Scientist: Which surface of the target does this nanobody cover? The target is a UspA domain protein from Sulfolobaceae.

Target sequence: MYKKLLVGYDGSEQARKALLHAIQLAKLHSSKVVAVEAIDSDHFVIEGYYREDHVKIKERIMAHTEDIKRISHEHGIDVEFKVARGPPDQVISKFAEEEDVDLIVLGTRGFKGLKKVFLGSVSSSVAERTKRPVLVVK

Starting nanobody: QLQLVESGGGLVQAGGSLRLSCTASGSTLRSGWFRQGPGKEREFVASIDWLGDSTYYADSVKGRFTISRDNAKNTLYLQMNSLKSEDTAVYYCAANDFFTTKPTFDHWGKGTRVTVSS

Backbone model:
């Protein structure tokens, strides 16, 4: 069990915590780890991707690639990083199916302006869309 | 499912030019061309990477072939100039609708034959 783990990643502190938990599980179970990031924009067109928005998105993805490489090296666990366009919940669910993962590991998004929120919108939507186990890391 | 259809293959004399096209059923983030000559393994020809806006070429085709894409038409091109008999092969389009740090392609066309006569 836990031969392949998928982690939702966006460079946030919550996503980093999720990745670190997945890495600890991977050490225990000799698991493979795939980190997945969604590029989600209401106004993206393919050509528009190669203009101002593309430069900022490219820089972000390159920075996240370096973060993942550093974390992978520090902990001795190889982490494949995949990036696709689309809503995060759909991208995460698609890759979980394609990679046939045993567990999806997600960070939670904190409560903004309200005192009782237990799950962020992405983690809630992923849990509804997939039959695969989902671990949410607070 | 991403589907890829190549076109533009044919018979051409050595020294000639040919332009291959590959139409994708949806957007791609990484694309490339591979070829398989008679009795040979499939080999890399060229690729284009969305994140780097970078093109990559096998040494055997560098300076003669140009990869390009038209994202509005979901179409990948390979302009082949100064063709040689050793360029005779079935040419395959390959693509992903995602970027990955591993050098793999999940989707492949059925290929288009290029024959270069001497």
């Amino acid at each position: 069990m836990y031969k392949k783990l998928l982690v939702g990643y966006d460079g946030s502190e919550q996503a980093r915590k999720a990745l670190l938990h997945a890495i600890q599980l991977a050490k225990l179970h000799s698991s493979k780890v795939v980190a997945v990031e969604a590029i989600d924009s209401d106004h993206f067109v393919i050509e528009g991707y190669y203009r101002e928005d593309h430069v900022k998105i490219k820089e972000r993805i390159m920075a996240h690639t370096e973060d993942i490489k550093r974390i992978s090296h520090e902990h001795g666990i190889d982490v494949e990083f995949k990036v696709a366009r689309g809503p995060p919940d759909q991208v995460i669910s698609k890759f979980a199916e394609e990679e046939d993962v045993d567990l999806i590991v997600l960070g939670t998004r904190g409560f903004k302006g309200l005192k009782k929120v237990f799950l962020g919108s992405v983690s809630s939507s992923v849990a509804e869309r997939t039959k695969r186990p989902v671990l949410v890391v607070k | 499912q991403l589907q890829l259809v190549e076109s533009g293959g044919g018979l051409v004399q050595a020294g000639g030019s040919l332009r291959l096209s590959c139409t994708a059923s949806g957007s791609t983030l990484r694309s490339g061309w591979f070829r398989q000559g008679p009795g040979k393994e499939r080999e890399f020809v060229a690729s284009i990477d969305w994140l780097g806006d970078s093109t990559y070429y096998a040494d055997s085709v560098k300076g003669r072939f140009t990869i390009s894409r038209d994202n509005a038409k979901n179409t990948l091109y390979l302009q082949m100039n100064s063709l040689k008999s050793e360029d005779t092969a079935v040419y395959y389009c390959a693509a992903n609708d995602f970027f990955t740090t591993k050098p793999t392609f999940d989707h492949w066309g059925k290929g288009t034959r290029v024959t270069v006569s001497s």

Colleague: It covers an exposed strand and the neighbouring helices. Structures and outcomes here are computed, not measured, with each effect reflecting how a model rates the interface. Numbering each chain sequentially, binder F99 and T101 form backbone hydrogen bonds with target V83 and F81, while binder W50 and L51 rest on nearby target isoleucines.

Scientist: Does T to S at position 100 make this binder stickier?

Colleague: No, it is predicted to be far less sticky. Binder T100 hydrogen-bonds to target E80 and leans on K82, whereas the variant has no reliable placement. Serine keeps the hydroxyl, so the missing methyl may matter in this version of the loop.

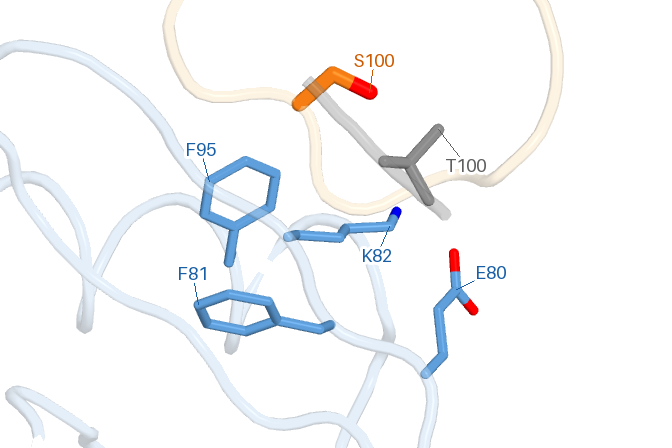
T to S at position 100, overlaid on the earlier pose, with the old side chain gray, the new one orange and target E80, F81, K82 and F95 blue. Dashes in these pictures mark polar contacts in a single prediction; the description keeps to bonds found in a majority of the models.

Scientist: Is weaker binding expected with L to M at position 51, F to S at 99 and K to E at 102?

Colleague: Yes, much weaker binding is predicted. The original residues touch target I61, V83 and E80 respectively, and no convincing complex emerges without them. Lost bulk or repulsion from E80 could contribute.

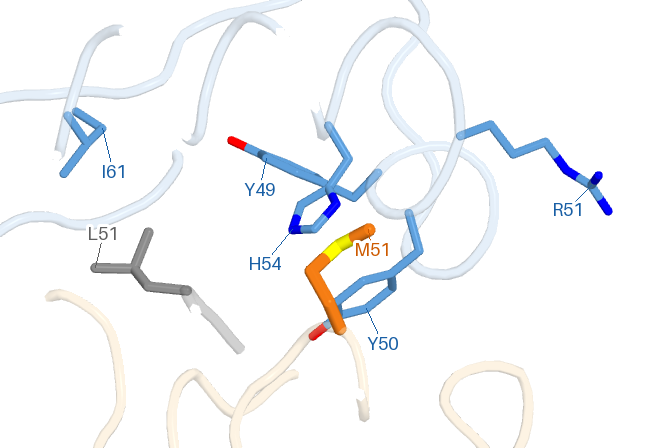
L to M at position 51, overlaid on the earlier pose near target H54 and I61.

Scientist: Does L to Q at position 29 push predicted affinity up or down?

Colleague: Down, by prediction. Binder L29 lies against target R85, and the variant's position is uncertain. Leucine may suit the hydrocarbon stretch of that arginine better than a polar amide does.

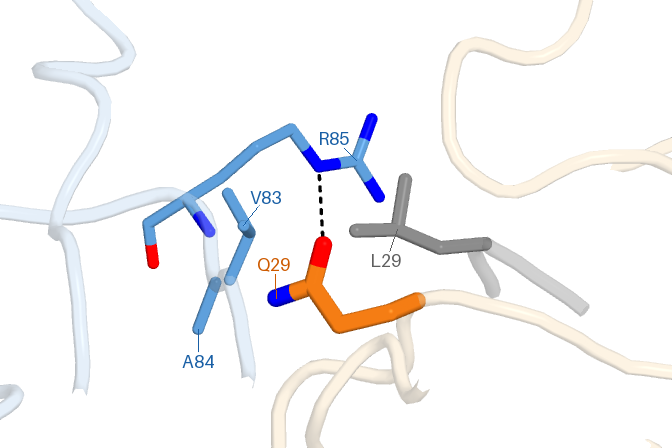
L to Q at position 29, beside target V83, A84 and R85.

Scientist: Could L to I at position 51, D to L at 97 and T to S at 100 boost binding?

Colleague: No, they are expected to reduce it sharply. Binder L51 meets target I61, and binder D97 forms a salt bridge with target K94, which leucine cannot make. The T100 methyl goes too, and with no dependable structure, the causes stay entangled.

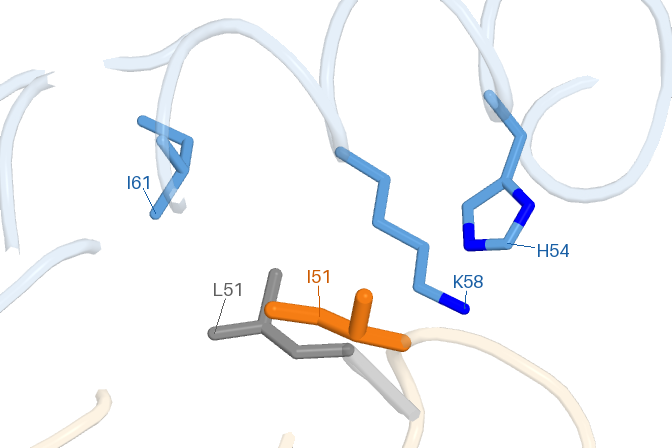
L to I at position 51, overlaid on the earlier pose near target H54, K58 and I61.

Scientist: Is the variant with just D to L at position 97 and T to S at 100 predicted to bind more strongly?

Colleague: No, far more weakly in the model, and its contacts with target K94 and E80 cannot be assessed. Keeping binder L51 does not rescue this pair, so the starting design remains the current lead.

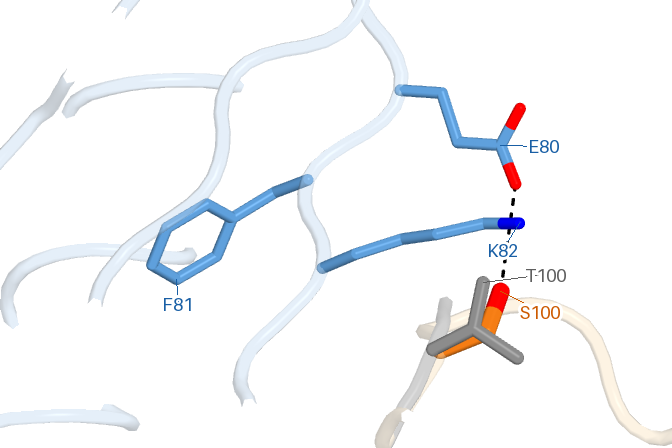
T to S at position 100, beside target E80, F81 and K82.

Scientist: Does F to Y at position 98 make the binder stickier?

Colleague: Yes, stickier in the model, and this becomes the current lead. Both rings sit against target K82, A84 and F95. Tyrosine preserves that packing and adds a hydroxyl, which may suit a partly exposed site, though the unchanged contacts don't explain the gain.

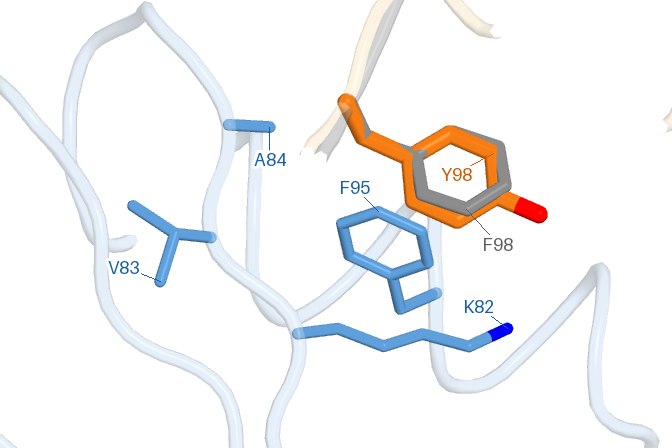
F to Y at position 98, beside target K82, A84 and F95.

Scientist: Would the variant with D to Q at position 97 be expected to bind less well than the current lead?

Colleague: Yes, weaker binding is predicted. The salt bridge to target K94 gives way to a hydrogen bond with target E98, and the binder shifts. Its S27 and T28 gain contacts with target R85, and its D49 pairs with target K58. However, binder W50, L51 and T100 lose their contacts with target H54, I61 and E80 respectively. The charge at 97 may help hold the binder's orientation.

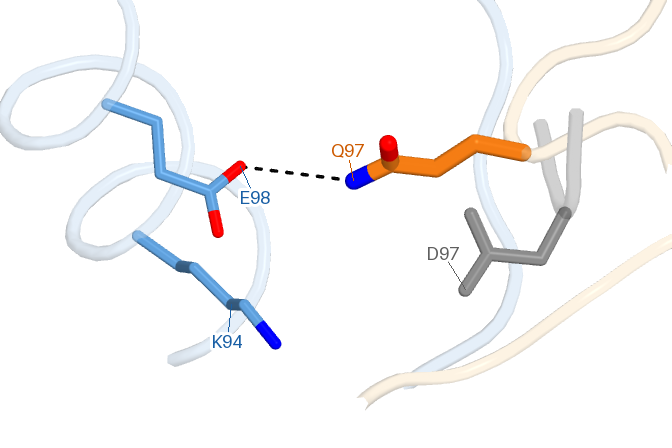
D to Q at position 97, beside target K94 and E98.

Scientist: I'd welcome your opinion on W to Y at position 50, L to Y at 51 and Y to F at 98. Is predicted affinity up or down?

Colleague: Far down, as modelled, with no trustworthy arrangement. In the current lead, W50 contacts target I39, H54 and K58, while L51 contacts target K58 and I61. Two tyrosines may fit that patch poorly, and the third mutation undoes the earlier gain.

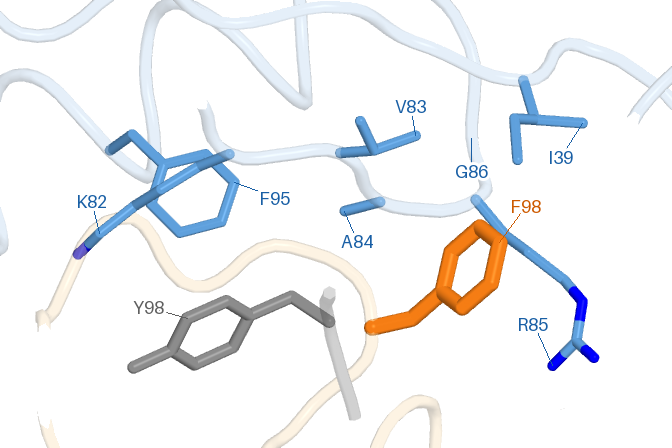
Y to F at position 98, overlaid on the earlier pose near target K82, A84 and F95.

Scientist: Could L to K at position 29 with Y to E at 98 boost binding?

Colleague: No, predicted binding falls steeply, and the new contacts are unclear. Binder L29 only grazes target V83, A84 and R85, but lysine would bring like charge near that arginine. Glutamate meanwhile removes the ring lying against target F95. Either could hurt.

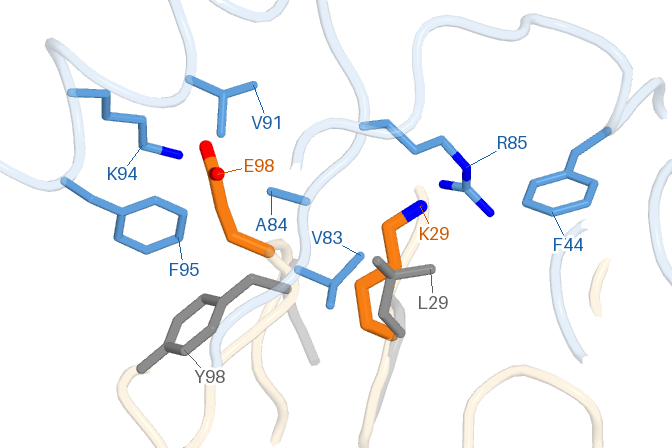
Y to E at position 98 and L to K at 29, overlaid on the earlier pose near target A84, R85 and F95.

Scientist: Is L to E at position 51 with Y to D at 98 predicted to bind more strongly?

Colleague: No, much more weakly as modelled, with no clear docking position. Acids replace the side chains covering target I61 and F95, and burying charge against such nonpolar groups is probably costly.

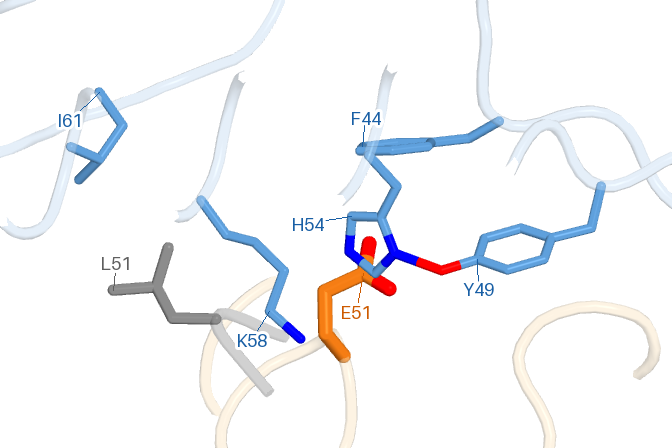
L to E at position 51, overlaid on the earlier pose near target H54, K58 and I61.

Scientist: Does F to K at position 99 make it stickier?

Colleague: No, far less sticky by prediction, and the model cannot place it reliably. Binder F99 both nestles against target V83 and hydrogen-bonds to its backbone. Lysine could still make a backbone bond, so the trouble plausibly lies in its charged side chain.

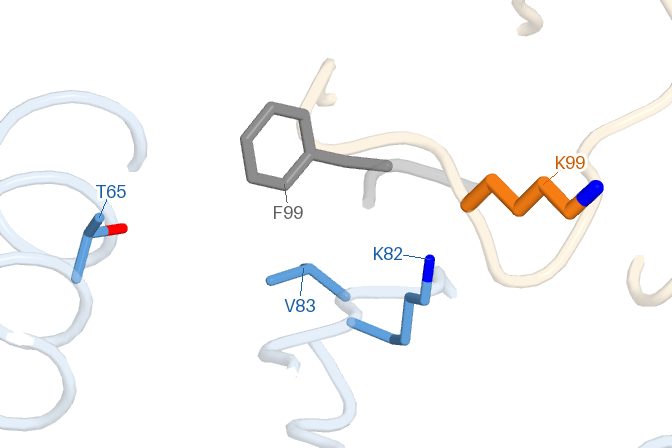
F to K at position 99, beside target T65, K82 and V83.

Scientist: Would weaker binding be expected from S to D at position 27, D to N at 97 and T to V at 100?

Colleague: Yes, a large loss is predicted, with no settled complex. Binder S27 only brushes target R85. Asparagine lacks the charge that pairs with target K94, and valine lacks the hydroxyl that bonds to target E80, but no single cause is isolated.

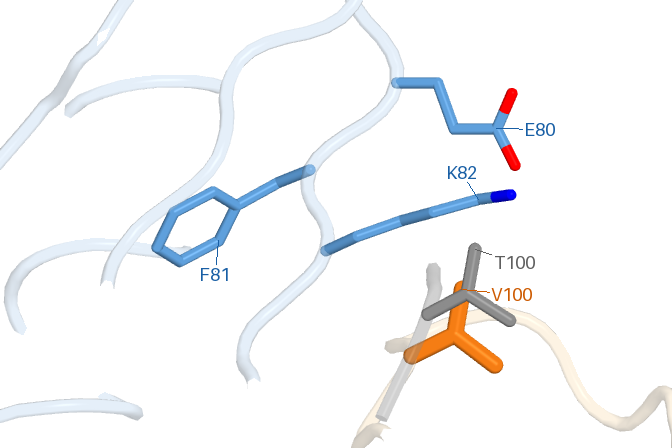
T to V at position 100, beside target E80, F81 and K82.

Scientist: Which way does Y to E at position 98 alone push computed affinity?

Colleague: Far down, in the prediction. Ring packing against target K82, A84 and F95 has no discernible replacement. This mutation suffices for a large loss, suggesting that the site prefers an aromatic ring to an acid despite the nearby lysine.

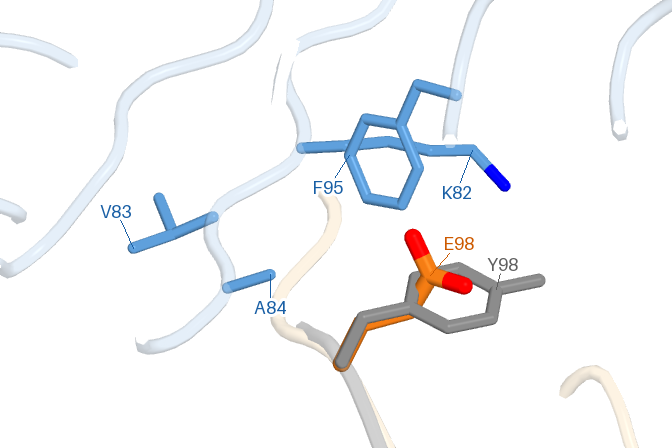
Y to E at position 98, beside target K82, A84 and F95.

Scientist: Could F to L at position 99 with T to S at 100 boost binding?

Colleague: Yes, a boost is predicted, and both join Y98 in the current lead. Binder L99 keeps the packing and backbone bond with target V83, and S100 keeps the hydrogen bond to target E80. Serine fares badly in the starting design, so its effect may depend on its neighbours at 98 and 99. The contacts don't reveal why.

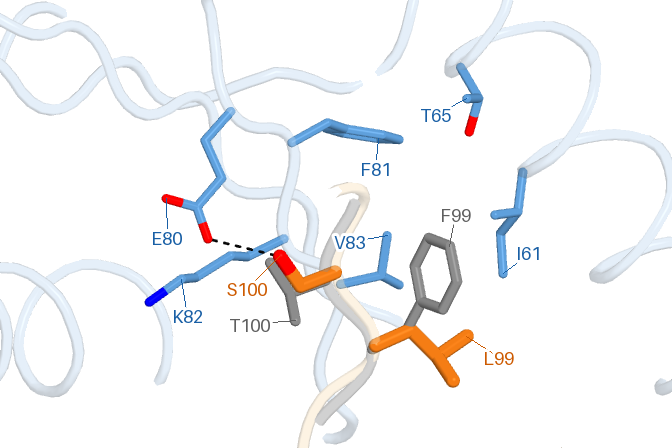
F to L at position 99 and T to S at 100, beside target E80, F81, K82 and V83.

Scientist: Is R to Q at position 30, L to I at 51 and L to W at 99 predicted to bind more strongly?

Colleague: Yes, that variant appears stronger in the model, and all three mutations carry forward. Neither residue at binder position 30 touches the target steadily. Position 51 trades target K58 for I61 and M62. W99 keeps both interactions with target V83 and also reaches I61, T65 and F81. Its large ring plausibly fills the space between strand and helix, although the credit cannot be divided.

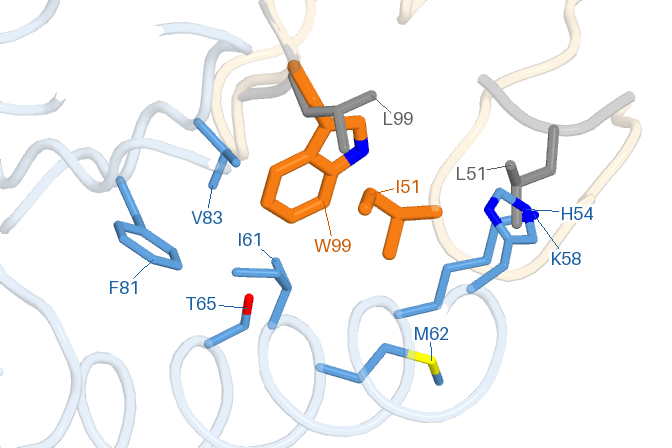
L to W at position 99 and L to I at 51, beside target I61, M62, T65, F81 and V83.

Scientist: Which design is best overall?

Colleague: That last variant, predicted to bind far better than the start, with moderate confidence in its interface. It differs from the start by Q30, I51, Y98, W99 and S100.

Final sequence: QLQLVESGGGLVQAGGSLRLSCTASGSTLQSGWFRQGPGKEREFVASIDWIGDSTYYADSVKGRFTISRDNAKNTLYLQMNSLKSEDTAVYYCAANDYWSTKPTFDHWGKGTRVTVSS

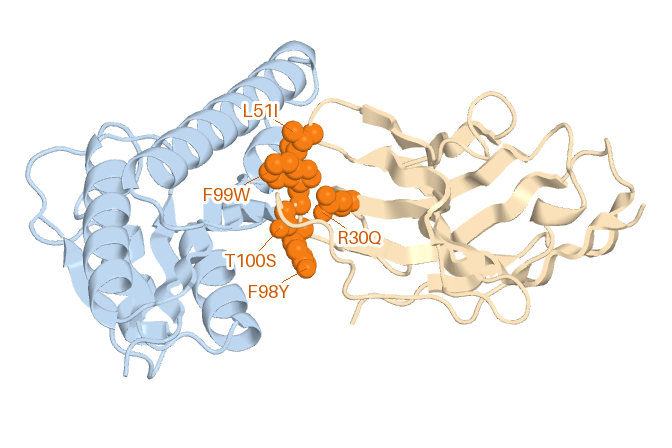
The final complex, with the target pale blue, the binder pale orange and side chains that differ from the start as orange spheres.

Scientist: So what does this target want from a binder?

Colleague: The predictions favor a loop that pairs its backbone with target F81 and V83 through binder positions 101 and 99. They favor an aromatic at 98, preferably tyrosine, and a hydrophobic residue at 99, with tryptophan in the best combination. Binder W50 and I51 cover the adjacent helix, and L29 meets target R85. Around that packing, the predictions favor an acid at 97 for target K94 and a hydroxyl at 100 for target E80, with serine succeeding only alongside changed neighbours. They disfavor charge at 98 or 99, glutamine at 29 and neutralizing position 97.